Designing a minibinder against a DapH/DapD/GlmU-related protein

The target is a DapH/DapD/GlmU-related protein from Thomasclavelia ramosa.

Target sequence: MNIFEKLKSGQPVNILEEPEYSSLCQVESARSRQLCWKINMSDPTDAKIQGLMMDLFENRIDSSIRLTPPMQIDYAKQVTIGKNVIINQGLTLTACGGVVIEDNVMIGPEVAIATVNHDLDNLYILLGKTVTIKKNAWIGMRAAIMPGVTIGEGAIVAGGAVVTKDVPAYSIVGGNPAKVIKTLK

Starting binder sequence: SEGWLVAFFKNNVSMDFDEEDLENVEEAVEELVAKGSKDVDVLREEIRKRGPNLSEEQVEFLVTFVALMFGFDKDYTDEELDRLLEYPPKN

Co-folded model of the target and the binder:
């Protein structure tokens, strides 16, 4: 199991004991951040942005995706995005633990997704937990999604919510910490 | 280019909205958000003004959607929230 797989699996990763952290993870972080920088510094109407987006995601995204810069993605290799996804400006992904965004998801401006924690007794140990946003979910402006959370199919995360636990399918959550406001029966 | 609201509603919400009205509403929402507006009455007034072909049902759906997604100050009824959850994507 390589280090990218370990990070997604939630196995503890001690960065002082993993040679692949320097040789693979830091290389991917540099690549991903540099491409984000190039995209973010481009004129928004420049045709080259689509090519830079394809480079960032290594051609693993569909042409139907609408991703609006600026964005900050530290490990684009660890991100999977489905079809017809709309992502507004200001996205921040700490993606080393993995991010899965399924089809028809809409993400509002300035959303933040975190996928890693540190072990409280040893800060050199990374604990990656994949965030999954299931199909047809809507994520409101400035929502924050914590490591390991699954946003259920058709769920709605209200603007400004801090989501620390899974959101049931066809439910609306809001607040900090987010609580279920409504569930479709 | 086509705005995010039009693109989202064409693929994800089955209610028929006039596309030019949605484009104009998107601009209004972006302006209100940029000013830090949180007032739902201002939001409703702008949606009506910029979307002259919208029915009152469509206006209230957009008000509910935008207020929830962008953090406007609004009290929600169960019916309003059900309406958001009951509109399946068109795919």
């Amino acid at each position: 199991m390589n280090i990218f797989e370990k990070l997604k699996s939630g196995q503890p990763v001690n960065i002082l004991e993993e040679p692949e952290y320097s040789s693979l993870c830091q290389v991917e972080s540099a690549r991903s951040r540099q491409l984000c920088w190039k995209i973010n510094m481009s004129d928004p109407t420049d045709a080259k942005i689509q090519g830079l987006m394809m480079d960032l995601f290594e051609n693993r995204i569909d042409s139907s995706i609408r991703l609006t810069p600026p964005m900050q993605i530290d490990y684009a290799k660890q991100v999977t995005i489905g079809k017809n996804v709309i992502i507004n400006q200001g996205l921040t992904l700490t993606a080393c633990g993995g991010v899965v965004i399924e089809d028809n998801v809409m993400i509002g401006p300035e959303v933040a997704i975190a996928t890693v924690n540190h072990d409280l007794d040893n800060l050199y140990i990374l604990l990656g937990k994949t965030v999954t946003i299931k199909k047809n979910a809507w994520i409101g402006m400035r929502a924050a999604i914590m490591p390991g959370v699954t946003i259920g199919e058709g769920a709605i995360v209200a603007g400004g919510a801090v989501v620390t636990k899974d959101v049931p399918a066809y439910s609306i959550v809001g607040g900090n910490p987010a609580k279920v406001i409504k569930t479709l029966k | 280019s086509e705005g995010w609201l039009v693109a989202f509603f064409k693929n994800n919400v089955s209610m028929d909205f006039d596309e030019e009205d949605l484009e104009n509403v998107e601009e209004a929402v972006e302006e209100l958000v940029a000013k830090g507006s949180k007032d739902v009455d201002v939001l409703r007034e702008e949606i009506r003004k910029r979307g002259p072909n919208l029915s009152e049902e469509q206006v209230e759906f957009l008000v509910t959607f935008v207020a929830l997604m962008f953090g406007f100050d609004k009290d929600y009824t169960d019916e309003e929230l059900d309406r958001l959850l009951e509109y399946p994507p068109k795919n």

All structures and outcomes here were computed, and none was confirmed by experiment.

1. The first mutant made D82→I and P89→L in the starting binder, the initial template. Predicted affinity stayed about the same. Binder D82 had formed a salt bridge with target K182, whereas isoleucine lay against target K182 and L184. In the binder's tail, position 89 moved from target N136 to Y170. New nonpolar contact may have offset the lost charge pair. Neither change was kept.

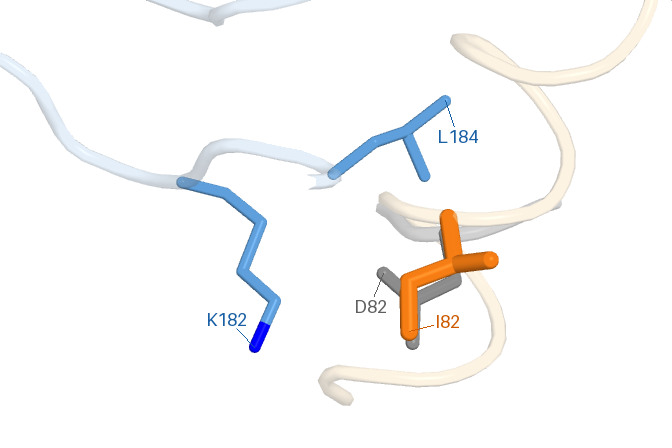
D82→I beside target K182 and L184, with the old side chain gray, the new one orange and target residues blue, as in all close-ups. Dashes in these pictures mark polar contacts in a single prediction; the text goes by what most predictions agree on, which may be fewer bonds.

2. This mutant combined E2→W and M69→Q. It was predicted to bind worse and was set aside. Binder position 2 kept its hydrogen bond to target R66, which used the binder's backbone. In helix 4, glutamine preserved M69's backbone bond to target M141 and its contacts with M106, W138 and G140, but no longer reached I139. A polar amide may suit this largely nonpolar patch less well, although the tryptophan could also have been responsible.

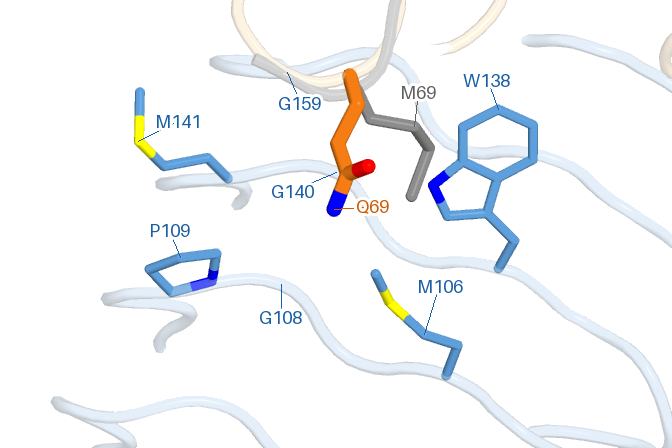
M69→Q among target M106, W138, G140 and M141.

3. The changes L68→G and E86→A were made together. Predicted affinity fell sharply, and the template stood. Binder L68, in helix 4, had rested on target A158 and I172 and made a backbone hydrogen bond with G159, while binder E86 had touched target L184. The mutant could not be placed reliably on the target. Glycine removes the nonpolar side chain and tends to destabilize helices, making it the likelier cause, but the changes were not separated.

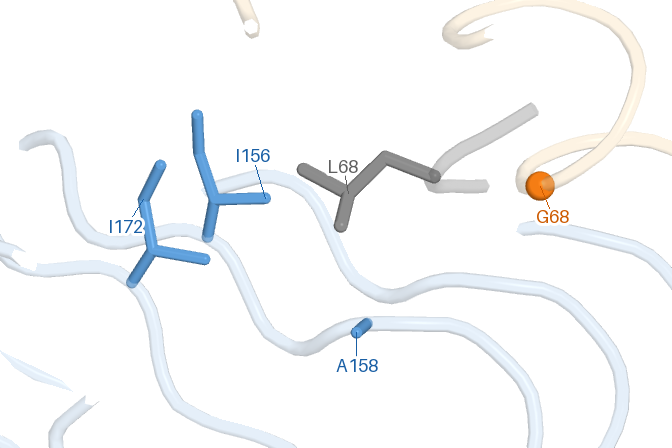
L68→G near target I156, A158 and I172.

4. The change P89→K was made alone. It left predicted binding essentially unchanged and was not adopted. The binder's proline had lain against target N136, while lysine found no lasting partner. Binder W4 picked up a contact with target N88. The proline's contact seemed dispensable in this template.

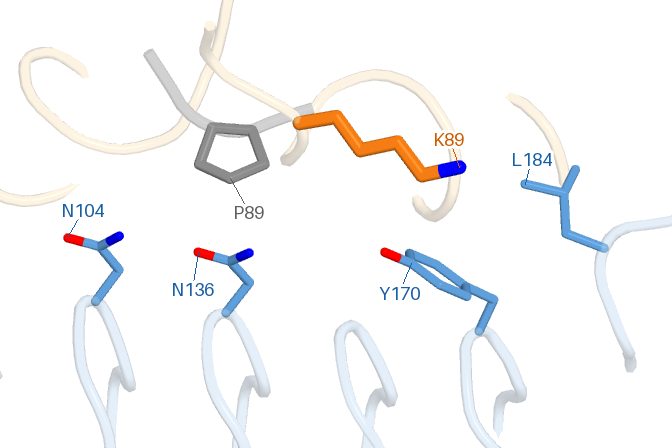
P89→K near target N136 and Y170.

5. The mutant with E2→A and L85→F was predicted to bind better, and it became the template. Alanine retained the backbone bond to target R66. In helix 5, phenylalanine occupied the same site as leucine, among target I156, Y170, S171, I172 and L184, and its larger ring plausibly filled this hydrophobic surface more completely. Binder L84 now reached target I156, and binder N12 bonded to the backbone of target N104, while binder E86 left target L184. Neither change could be credited alone.

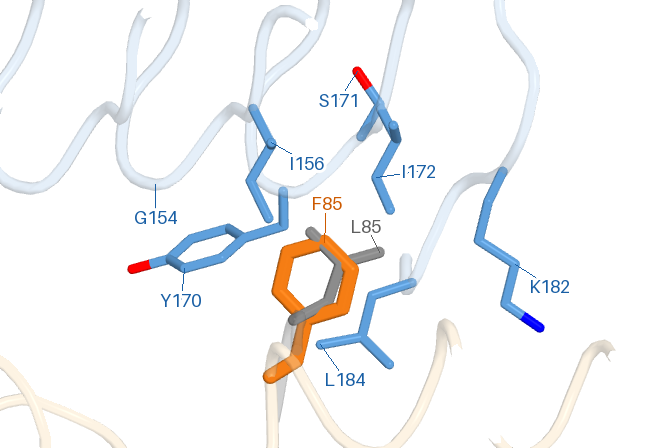
L85→F among target I156, Y170, S171, I172 and L184.

6. Next came F70→D with F85→L. The pair was predicted to diminish binding and was dropped. Binder F70, in helix 4, had covered target P109 and M141, but aspartate only grazed M141. A short, charged side chain is a poor match for such nonpolar partners. Restoring leucine at 85 kept that position's neighbors, though binder L84 lost its hold on target I156. Either change, or both, could have caused the decline.

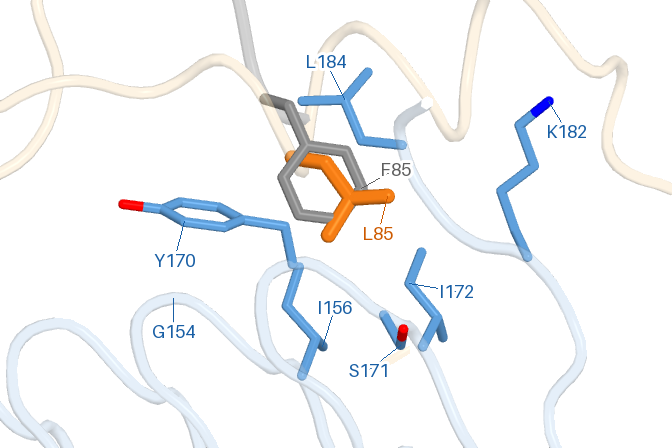
F85→L among target I156, Y170, S171, I172 and L184.

7. The change P89→K was tried again, now in the template carrying A2 and F85. Predicted affinity fell, so proline stayed. Lysine again gave up the contact with target N136. Binder D78 gained a salt bridge with target K182, but binder N12 lost its bond to target N104 and binder F65 lost contact with target M106. These distant shifts may explain the difference from mutant 4. The same change can evidently fare differently in different templates.

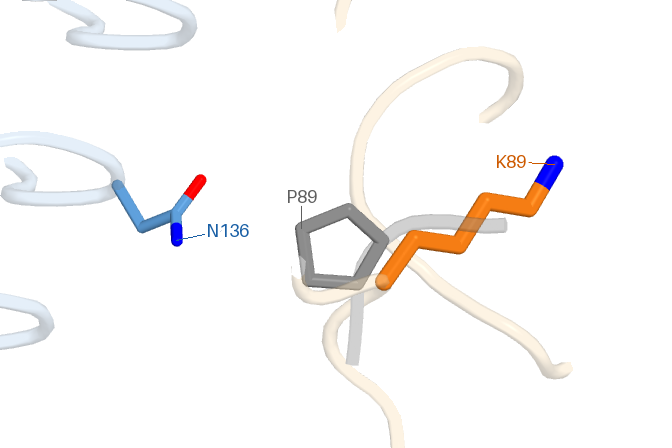
P89→K beside target N136.

8. This mutant paired Q58→E in helix 4 with T77→D in a loop. It was predicted to bind worse and was not kept. Neither binder position touched the target consistently, before or after. Elsewhere, binder L68 gained target I156, while binder N12 and L84 lost target N104 and W138, respectively. Extra negative charge on an already acidic binder may have mattered, but the contacts offered no direct explanation.

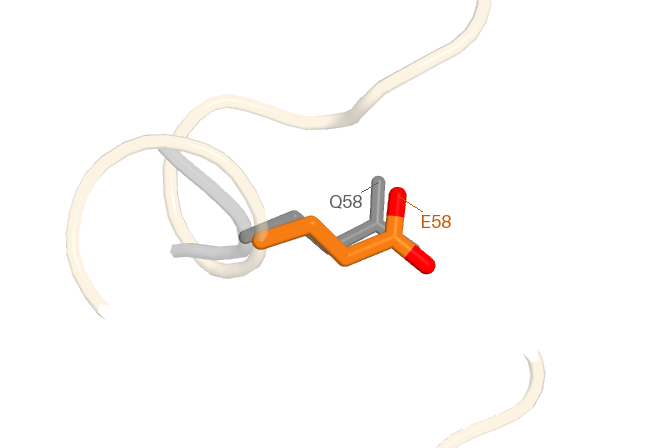
Q58→E, with no target residue close enough to be drawn.

9. The single change F65→Y was predicted to diminish binding, and phenylalanine was retained. From helix 4, binder F65 had contacted both target M106 and W138, whereas tyrosine kept only W138. Binder W4 moved onto target M106, and binder L84 left target W138. Tyrosine adds just a hydroxyl, so the result suggested that this site was sensitive to the shape or polarity of the ring.

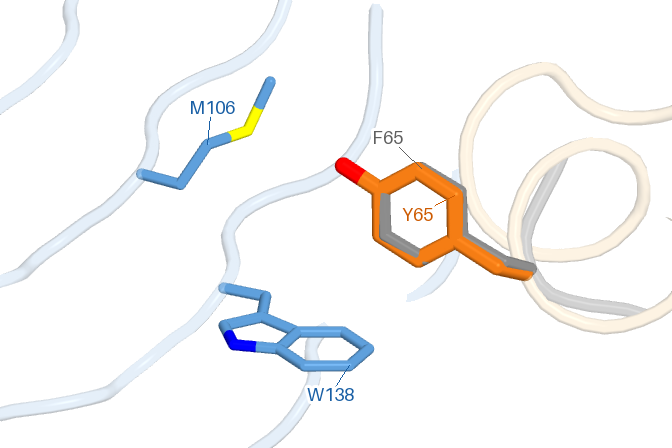
F65→Y beside target M106 and W138.

10. With F8→Q in helix 1, predicted affinity fell, and the template stood. Binder F8 had spanned target I86, M106 and W138. Glutamine kept the latter two but lost I86, and binder N12 lost its bond to target N104. A new contact between binder F9 and target W138 did not compensate. A flexible amide probably covered this hydrophobic patch less well than a flat aromatic ring.

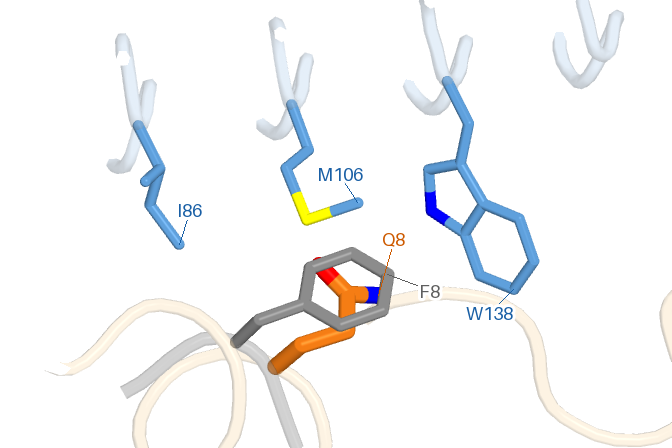
F8→Q beside target I86, M106 and W138.

11. The change Q58→A was predicted to boost binding, and it was carried forward. Neither side chain made a lasting contact with the target. However, binder F61, about a turn along helix 4, now met target W138, and binder N11 met target N84. Binder F8 lost target I86, and binder N12 lost target N104. Alanine favors helices and may have helped seat this one, so the benefit was presumably indirect.

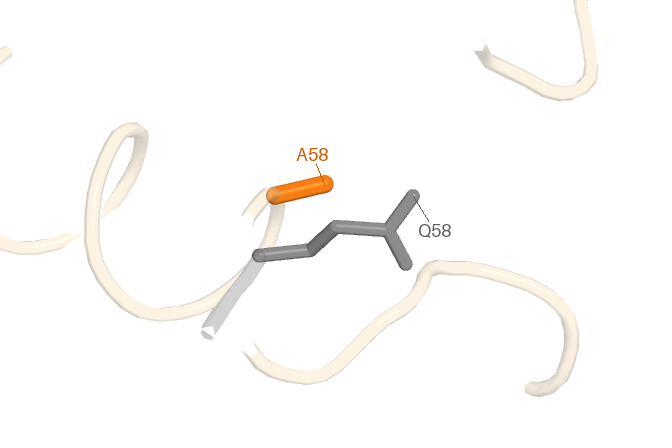
Q58→A, with no target residue near enough to be shown.

12. The changes F65→Q and M69→L were combined in helix 4. The mutant was predicted to bind far worse and was discarded. Glutamine lost target M106 and scarcely reached W138. Leucine kept most of M69's contacts, including the backbone bond to target M141, but missed I139. Binder A7, N11 and F61 also came away from target R66, N84 and W138, respectively. Given mutant 9, removal of the F65 ring was the likelier cause.

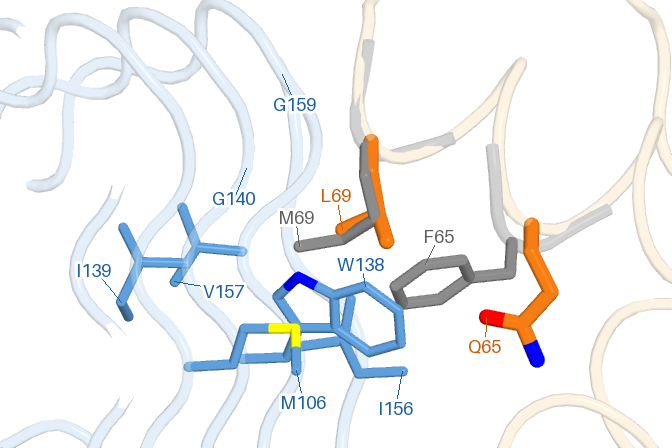
F65→Q and M69→L near target M106, W138, I139 and G140.

13. In the binder's tail, P88→Q was joined with P89→K. Predicted affinity rose, and both changes entered the template. P88 had lacked a steady partner, but glutamine hydrogen-bonded to the backbones of target N136 and G154 and lay against W138 and G154. Position 89 only brushed target N136, before and after. Binder K90 also reached target Y170, and the backbone of binder N91 bonded to target K135. Glutamine's amide, able to donate and accept hydrogen bonds, probably helped, though removing both prolines may also have freed the tail to settle.

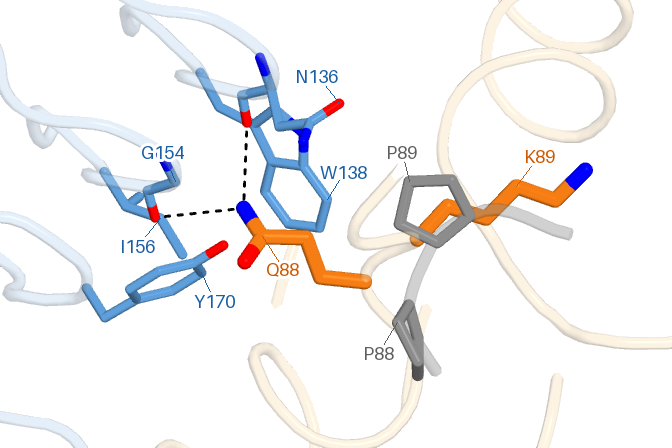
P88→Q and P89→K near target N136, W138, G154 and Y170.

14. This mutant carried M69→H and D82→E. Predicted binding held about level, and neither change was kept. Histidine exchanged target W138 and I139 for M106, while preserving the G140 contact and the backbone bond to M141. Glutamate maintained the salt bridge with target K182 and also lay against it. Both positions appeared to have some latitude, although opposing effects could have canceled.

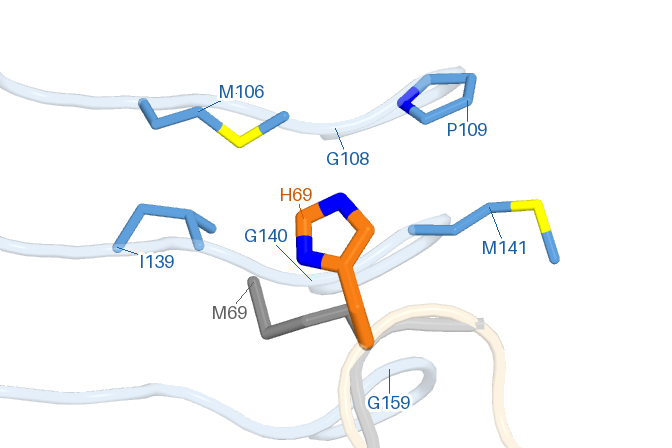
M69→H among target M106, I139, G140 and M141.

15. The changes W4→L and F65→I were predicted to diminish binding, leaving the template as it was. In helix 1, leucine kept W4's contact with target N88 and added T68. Isoleucine at 65 touched target W138 but not M106, and binder A2, N11 and F61 lost their contacts with the target. As with tyrosine and glutamine, replacing F65 cost the M106 contact. Hydrophobicity alone may not have sufficed there, though W4→L could have contributed.

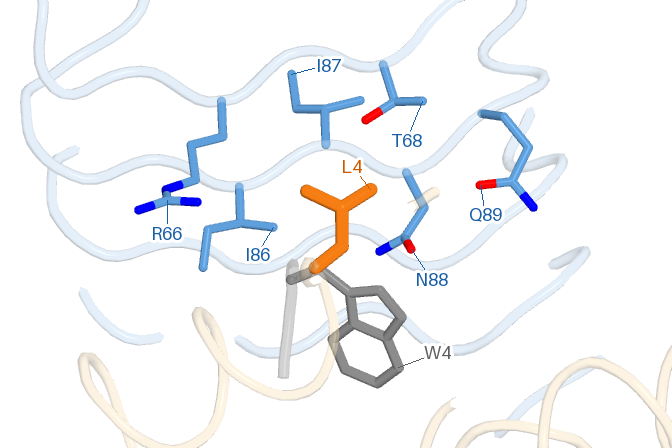
W4→L near target R66, T68, I86 and N88.

16. The change M69→L was made alone. Predicted affinity hardly moved, and methionine stayed. Leucine lost target I139 but kept W138, G140 and the backbone bond to M141. Because this change was tolerated by itself, the large decline in mutant 12 probably came mainly from F65→Q, though the two templates differed in their tails.

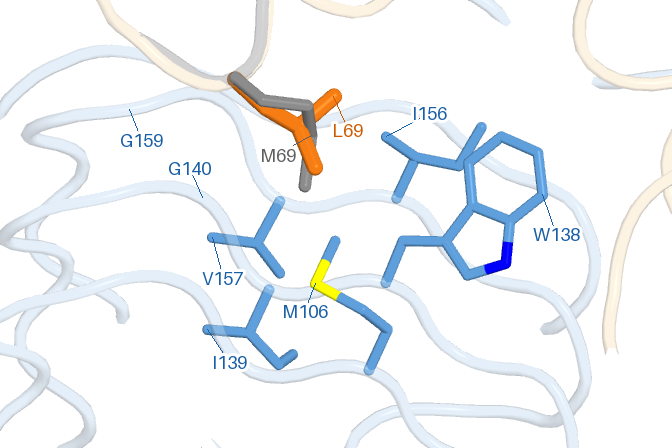
M69→L near target W138, I139 and G140.

The best design was mutant 13, carrying E2→A, Q58→A, L85→F, P88→Q and P89→K. It was predicted to bind far better than the starting binder, and its interface was modelled with confidence.

Final binder sequence: SAGWLVAFFKNNVSMDFDEEDLENVEEAVEELVAKGSKDVDVLREEIRKRGPNLSEEAVEFLVTFVALMFGFDKDYTDEELDRLFEYQKKN

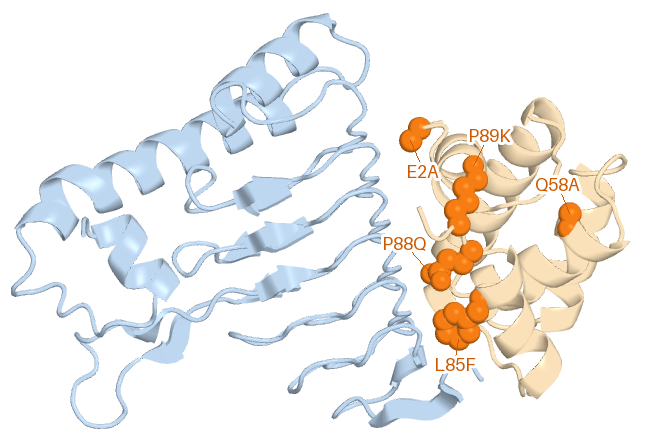
The whole final complex, with the target pale blue, the binder pale orange and the side chains that differ from the start as orange spheres.

The predictions favor a binder that covers the target's nonpolar surface with well-fitted side chains. Target M106 and W138 call for phenylalanine at binder positions 8 and 65, with F61 alongside. On evidence from paired changes, the predictions also favor L68 against target A158 and I172, F70 against P109 and M141, and F85 against I156, Y170, I172 and L184. Binder position 69 accepts methionine or leucine, and perhaps histidine, with its backbone bonded to target M141.

Around these nonpolar contacts, the favored design has glutamine at 88 to bond with the target backbone at N136 and G154, and alanine at 58, away from the interface. Binder D78 and D82 pair with target K182, although the charge at 82 appears replaceable. Lysine at 89 was favorable only together with Q88. The predictions argue most directly against tyrosine or glutamine at 65 and glutamine at 8. Less certainly, they argue against isoleucine at 65, glycine at 68, glutamine at 69, aspartate at 70 and added negative charge at 58 and 77.